# A nanobody against PTS lactose/cellobiose transporter subunit IIA

The surface covered by this nanobody lay on helices of the target, PTS lactose/cellobiose transporter subunit IIA. It mixed aromatic and aliphatic side chains with polar and charged ones. All structures and binding effects described here, however believable, came from computation and were never measured.

Target sequence: MSFQIITEAGTAKSDAMEALYAAKDGNYDLAKEKMKSANETIGKASHAHFEVIQKEAQGEQLEFKVLFLHAEDQLLTTQTLILLVEELIAVHKKIDSK

Starting nanobody: QVQLQESGGGLVQAGGSLRLSCTYSGQTSSILEMGWFRQAPGKERETVATILMLLGAAQYADAVKGRFTISRDNAKDTVYLEMNSLKPEDTAVYYCASAYRLPRGGFDVNWGQGTQVTVSS

Structure prediction before any mutation:
Amino acid sequence: MSFQIITEAGTAKSDAMEALYAAKDGNYDLAKEKMKSANETIGKASHAHFEVIQKEAQGEQLEFKVLFLHAEDQLLTTQTLILLVEELIAVHKKIDSK
Amino acid sequence: QVQLQESGGGLVQAGGSLRLSCTYSGQTSSILEMGWFRQAPGKERETVATILMLLGAAQYADAVKGRFTISRDNAKDTVYLEMNSLKPEDTAVYYCASAYRLPRGGFDVNWGQGTQVTVSS
């Protein structure tokens, strides 16, 4: 589960950065496509995270706690990155429309 | 602490629709994720839908994809589950849950009281 969260957060991060670069080049269709992919992928990471913590709350032991903390950090930081990229794309669109 | 109040359950005929609501309160800035879970008699509790509260990114169990929609309304501190094309197999107690950050790190889960959804043929 922790590796799944890390992998999916990393993929979402990559897609978000590609979306930003596409927007900087004026390719807003590609930016929209990549942001959709980023949001879908981070949703999978969040779903996997929820499954882990609800099972831990029921008494299941969590192995590799340091790795899981890393996975949580990747989920949280990638969520923040996606939010900021969405705002930056909106700024580029606003600039281009003037 | 985060407090959850569910509503909107009931009896509906197959093919019908229901909208569940979950109002959250308390230390709501610590909530990372919310979701809907369900438990039918004699079965384990299963995930139905989850939503990442900051982005609105949603994920669904395969059994409900295309029929159910999870959404949030930040102004009302409420998460919704729109259930369409309901089947008798959807009959269960539906629970709202929140995953929230603990001050010393990590997360905990808080559960609502549950609301019964019954789909008759």

Residues were numbered sequentially along each chain, without an antibody numbering scheme. Each variant carried one swap in the binder and was compared with the baseline, the best design up to that point.

## Isoleucine in place of Ala97

Ala97, in the binder's CDR3 loop, rested against the target's Phe50. Isoleucine here was computed to be unfavorable. It still touched Phe50, but the binder's Phe37 and Ala99 no longer did, suggesting that the branched side chain crowded its neighbors off the ring.

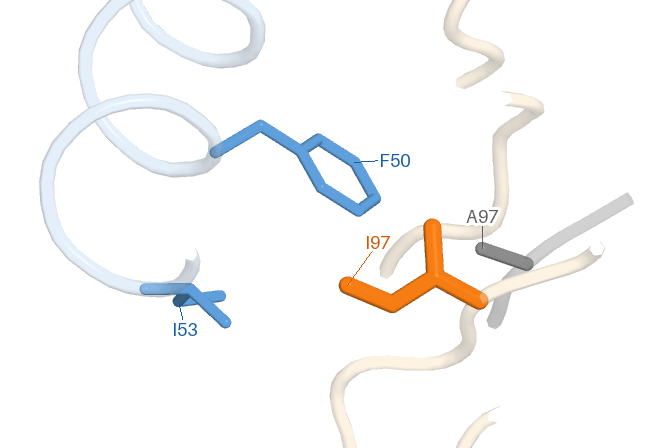
Isoleucine (orange) in place of Ala97 (gray), with the target's Phe50 and Ile53 in blue. In every panel, a dashed line is a polar contact in that particular model; a bond that most other predictions lack is treated as absent in the text.

## Serine in place of Asp108

Asp108 of CDR3 had no consistent contact with the target. The swap to serine was computed to be neutral, and the baseline stayed. Serine made no lasting contact either, so the lost charge probably mattered little.

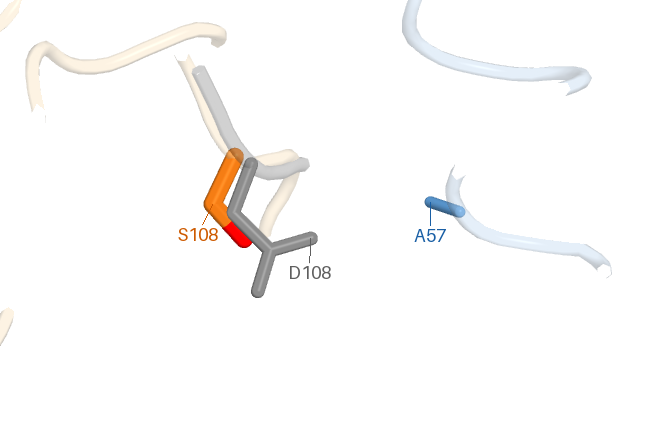
Serine in place of Asp108, shown with the target's Ala57.

## Tryptophan in place of Thr50

The binder's Thr50, in CDR2, hydrogen-bonded to the target's His47 and lay against Phe50. Tryptophan was computed to be unfavorable. It bonded to Ser46 instead and touched Ser46, His47 and Phe50, but the binder's Glu33, Thr47 and Gln59 each gave up an interaction. The large ring seemed to fit only at their expense.

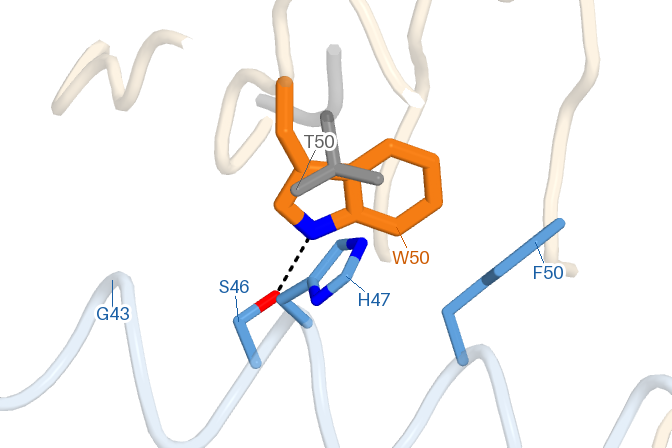
Tryptophan in place of Thr50, with the target's Ser46, His47 and Phe50.

## Phenylalanine in place of Glu33

In CDR1, Glu33 hydrogen-bonded to the target's Ser46 and His49 and also touched Phe50. With phenylalanine, the computed effect was strongly unfavorable, and no reliable binding arrangement emerged. A bulky ring unable to supply those hydrogen bonds was probably a poor match for this polar spot.

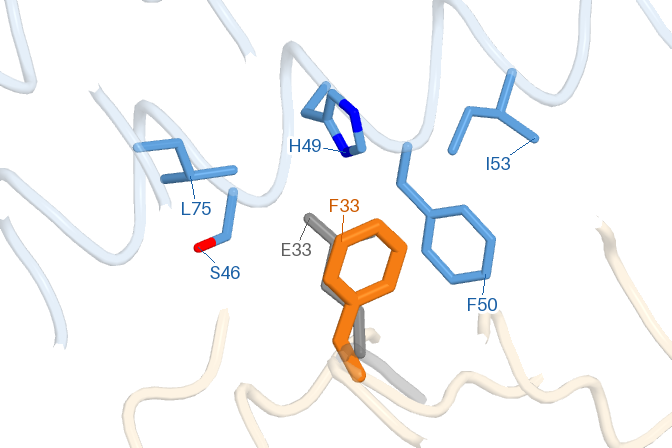
Phenylalanine in place of Glu33, near the target's Ser46, His49 and Phe50.

## Isoleucine in place of Val109

Val109 of CDR3 sat against the target's Phe50 and Ile53. Isoleucine was computed to make little difference, so valine remained. The longer side chain kept both partners and reached Gln54, apparently preserving the same hydrophobic fit.

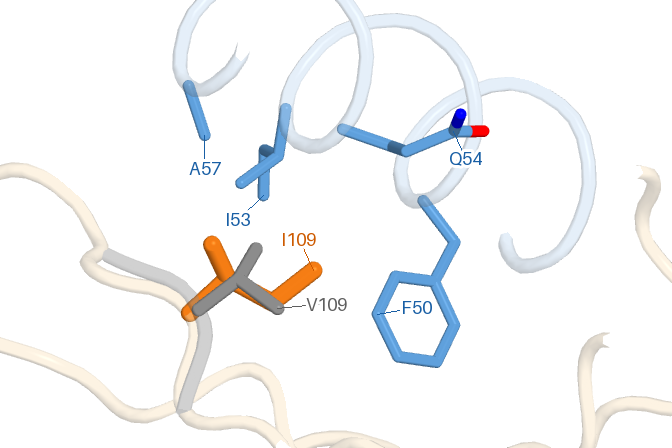
Isoleucine in place of Val109, with the target's Phe50, Ile53 and Gln54.

## Aspartate in place of Leu55

Leu55, in CDR2, nestled against the target's Gln79, Ile82 and Leu83. Aspartate was computed to be highly unfavorable, and the binder could not be placed with confidence. Pressing a charge onto this largely nonpolar patch would likely cost water interactions that the target could not replace.

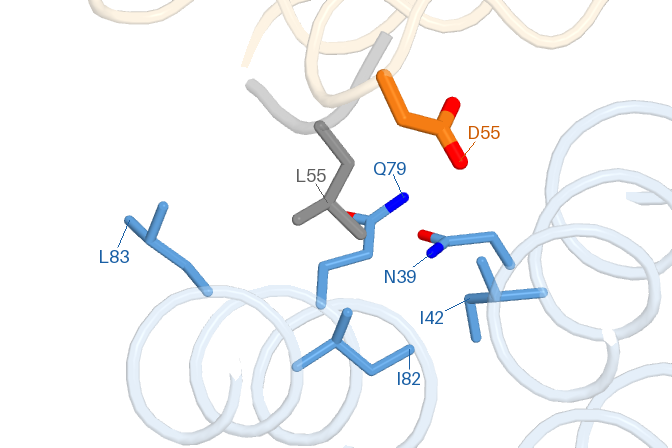
Aspartate in place of Leu55, near the target's Gln79, Ile82 and Leu83.

## Phenylalanine in place of Leu55

The same leucine, with its contacts to Gln79, Ile82 and Leu83, was next replaced by phenylalanine. This too was computed to be highly unfavorable and left the complex uncertain. Hydrophobicity alone therefore seemed insufficient, and leucine's size and branched shape probably mattered as well.

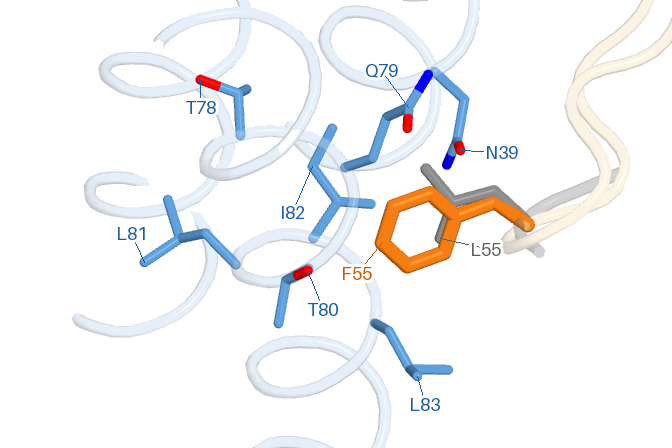
Phenylalanine in place of Leu55, with the target's Gln79, Ile82 and Leu83.

## Asparagine in place of Ser98

Ser98 of CDR3 only grazed the target's Phe50. The change to asparagine was computed to be unfavorable. Its contact with Phe50 was just as marginal, so the contacts did not explain the result.

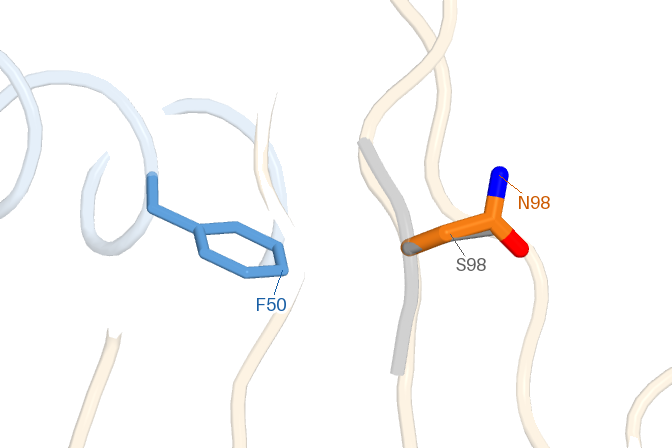
Asparagine in place of Ser98, shown with the target's Phe50.

## Phenylalanine in place of Leu52

Leu52, in CDR2, touched the target's Ile42, Ser46 and Gln79. Phenylalanine was computed to be favorable and entered the baseline. The ring kept Ser46 and Gln79 and traded Ile42 for Ala45, His49 and Leu75, plausibly filling the space between the helices more completely.

Other binder residues adjusted. Thr50 gained a hydrogen bond to Ser46, Glu33 gained one to the backbone of Phe50, and Leu32 moved from Leu76 to His49. Meanwhile, Thr47 lost its bond to Glu51 and Phe107 left His49.

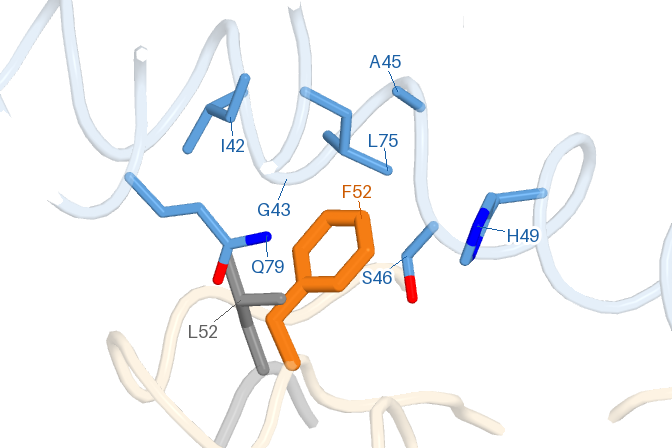
Phenylalanine in place of Leu52, among the target's Ile42, Ala45, Ser46, His49, Leu75 and Gln79.

## Arginine in place of Phe107

In the new baseline, Phe107 of CDR3 lay against the target's Ile53, Phe68 and Glu72. Arginine was computed to be favorable and was carried forward alongside Phe52. It stayed against Ile53 and Glu72 and formed a salt bridge with the latter. The likely advantage was a long chain that could cover nonpolar surface while pairing its positive tip with the acid.

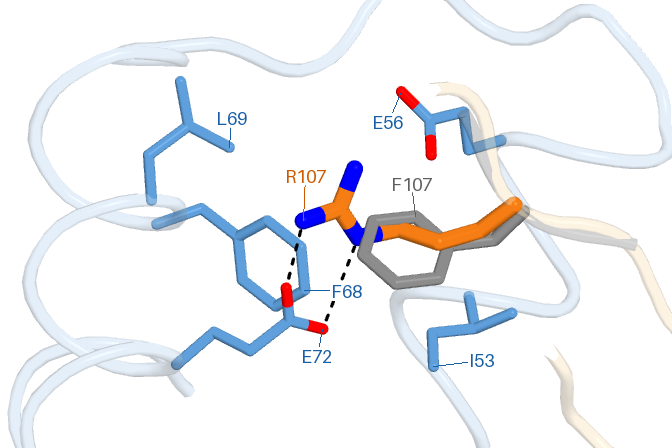
Arginine in place of Phe107, with the target's Ile53, Phe68 and Glu72.

## Glutamine in place of Val109

By now Val109 touched the target's Phe50, Ile53 and Gln54. Glutamine was computed to be strongly unfavorable, yielding no dependable model of the complex. Since isoleucine had been tolerated, the position seemed to need a branched hydrophobic side chain, which a flexible polar amide could not imitate.

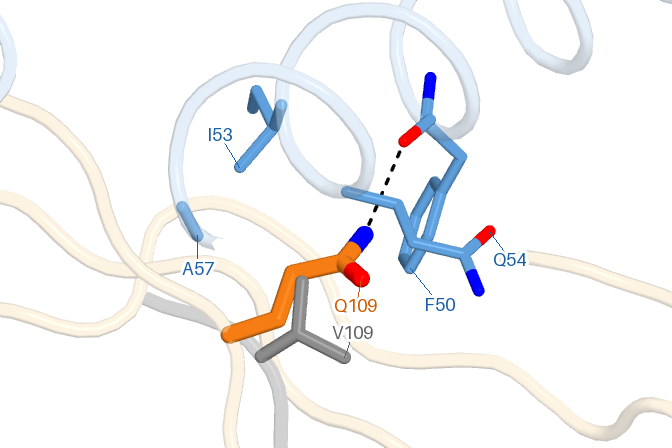
Glutamine in place of Val109, near the target's Phe50, Ile53 and Gln54.

## Leucine in place of Ala99

Ala99 of CDR3 fitted against the target's Phe50 and Ile53. For leucine, the computed effect was very unfavorable, and the binder's position became uncertain. As at position 97, there was probably little room beyond a methyl group.

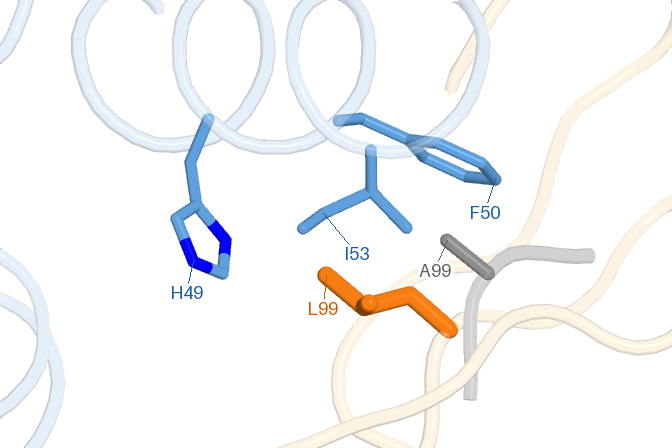
Leucine in place of Ala99, with the target's His49, Phe50 and Ile53.

## Glutamate in place of Leu54

Leu54, in CDR2, covered the target's Gln79 and Leu83. Glutamate was computed to be strongly unfavorable. It held no stable contact, probably because its charge was better accommodated in water than against Leu83. The binder's Phe52 and Leu55 picked up contacts, but Leu32 and Glu33 stopped packing against His49, and Thr50 lost its hydrogen bond to Ser46.

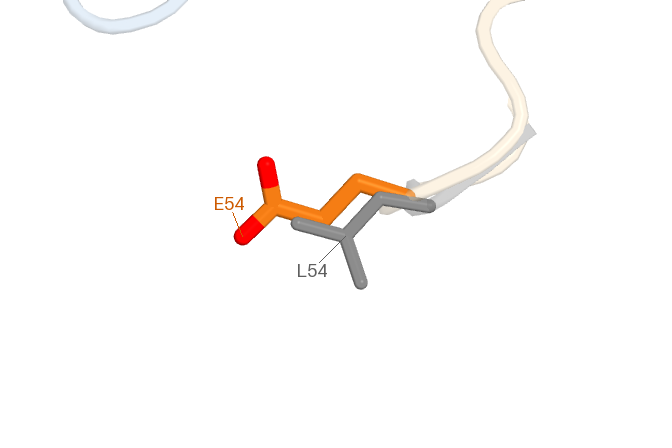
Glutamate in place of Leu54, with the earlier binder overlaid on the new pose and no target residue near enough to draw.

## Leucine in place of Gly35

Gly35 of CDR1 lay just within reach of the target's Phe50. Adding a leucine side chain was computed to be unfavorable. It merely brushed Ile53, and the binder shifted. The binder's Phe37 reached Ala57 and Leu32 moved from His49 to Glu72, while Glu33 lost its bond to His49 and approached the like charge of Glu72. The added bulk had apparently pushed the binder out of register.

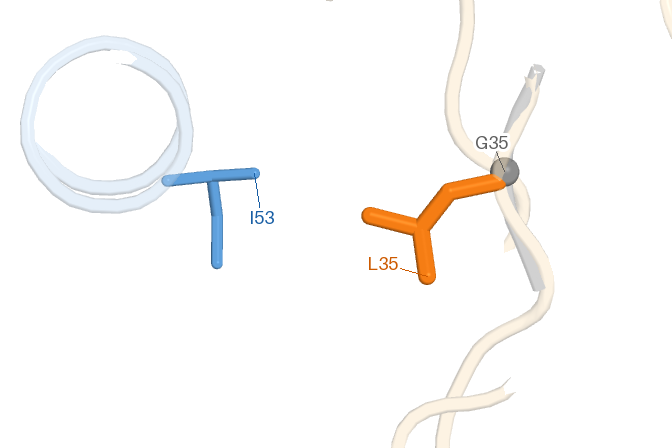
Leucine in place of Gly35, with the target's Ile53 and the earlier binder overlaid on the new pose.

## Tyrosine in place of Gln59

Gln59 of CDR2 touched the target's Lys44 and hydrogen-bonded to the backbone of Lys44 and His47. Tyrosine was computed to be about neutral and was not adopted. It gave up those bonds and leaned against His47, so ring packing may have offset the loss.

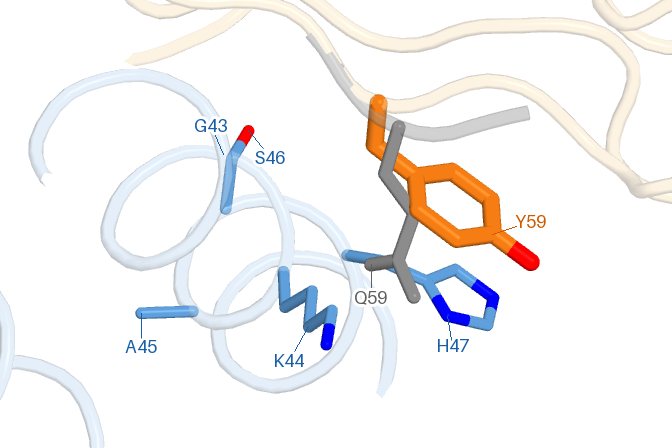
Tyrosine in place of Gln59, with the target's Lys44 and His47.

## Asparagine in place of Glu33

Glu33 still hydrogen-bonded to the target's Ser46 and His49 and rested on His49 and Phe50. Asparagine was computed to be favorable and was kept. It retained both hydrogen-bond partners and added the backbone of Ser46, while the binder's Phe52 gained contact with His49. Unlike phenylalanine or a charged glutamate, a compact amide could both donate and accept hydrogen bonds, which probably suited this spot.

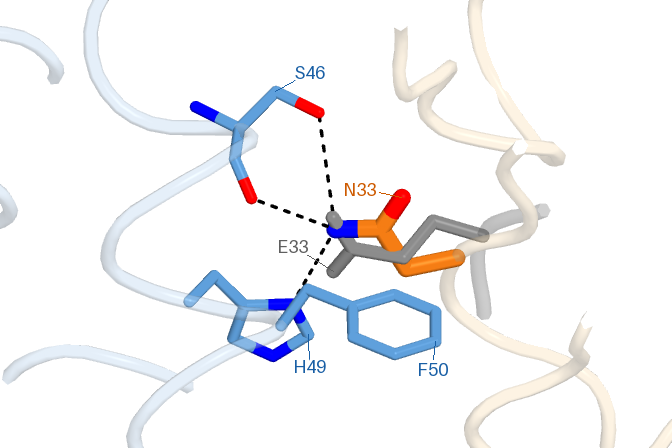
Asparagine in place of Glu33, with the target's Ser46, His49 and Phe50.

## What the target wanted from a binder

The best design combined Asn33, Phe52 and Arg107. It was computed to be far more favorable than the start, with a confidently predicted interface.

Final nanobody: QVQLQESGGGLVQAGGSLRLSCTYSGQTSSILNMGWFRQAPGKERETVATIFMLLGAAQYADAVKGRFTISRDNAKDTVYLEMNSLKPEDTAVYYCASAYRLPRGGRDVNWGQGTQVTVSS

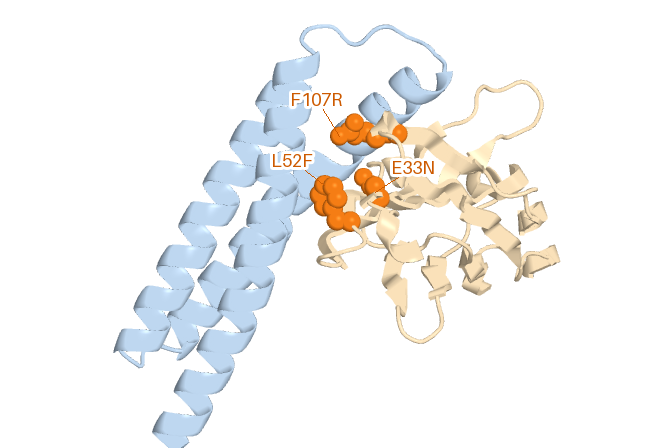
The final complex, with the target in pale blue, the binder in pale orange and the changed side chains as orange spheres.

The predictions favored a close fit around the target's Phe50 and Ile53. The binder's Phe37 contributed, together with small alanines at 97 and 99 and valine or isoleucine at 109. The target's Ser46, His47 and His49 were best served by compact hydrogen-bonding partners, Asn33 and Thr50. Position 59 was more forgiving, accepting glutamine or tyrosine.

An aromatic ring at binder position 52 was favored for the space bounded by Ala45, His49, Leu75 and Gln79. Leucines at 54 and 55 suited the patch around Gln79 and Leu83, and arginine at 107 complemented Glu72.

The predictions argued against large rings at binder positions 33, 50 and 55, extra bulk at 35, 97, 98 and 99, acids at 54 and 55, and a polar amide at 109.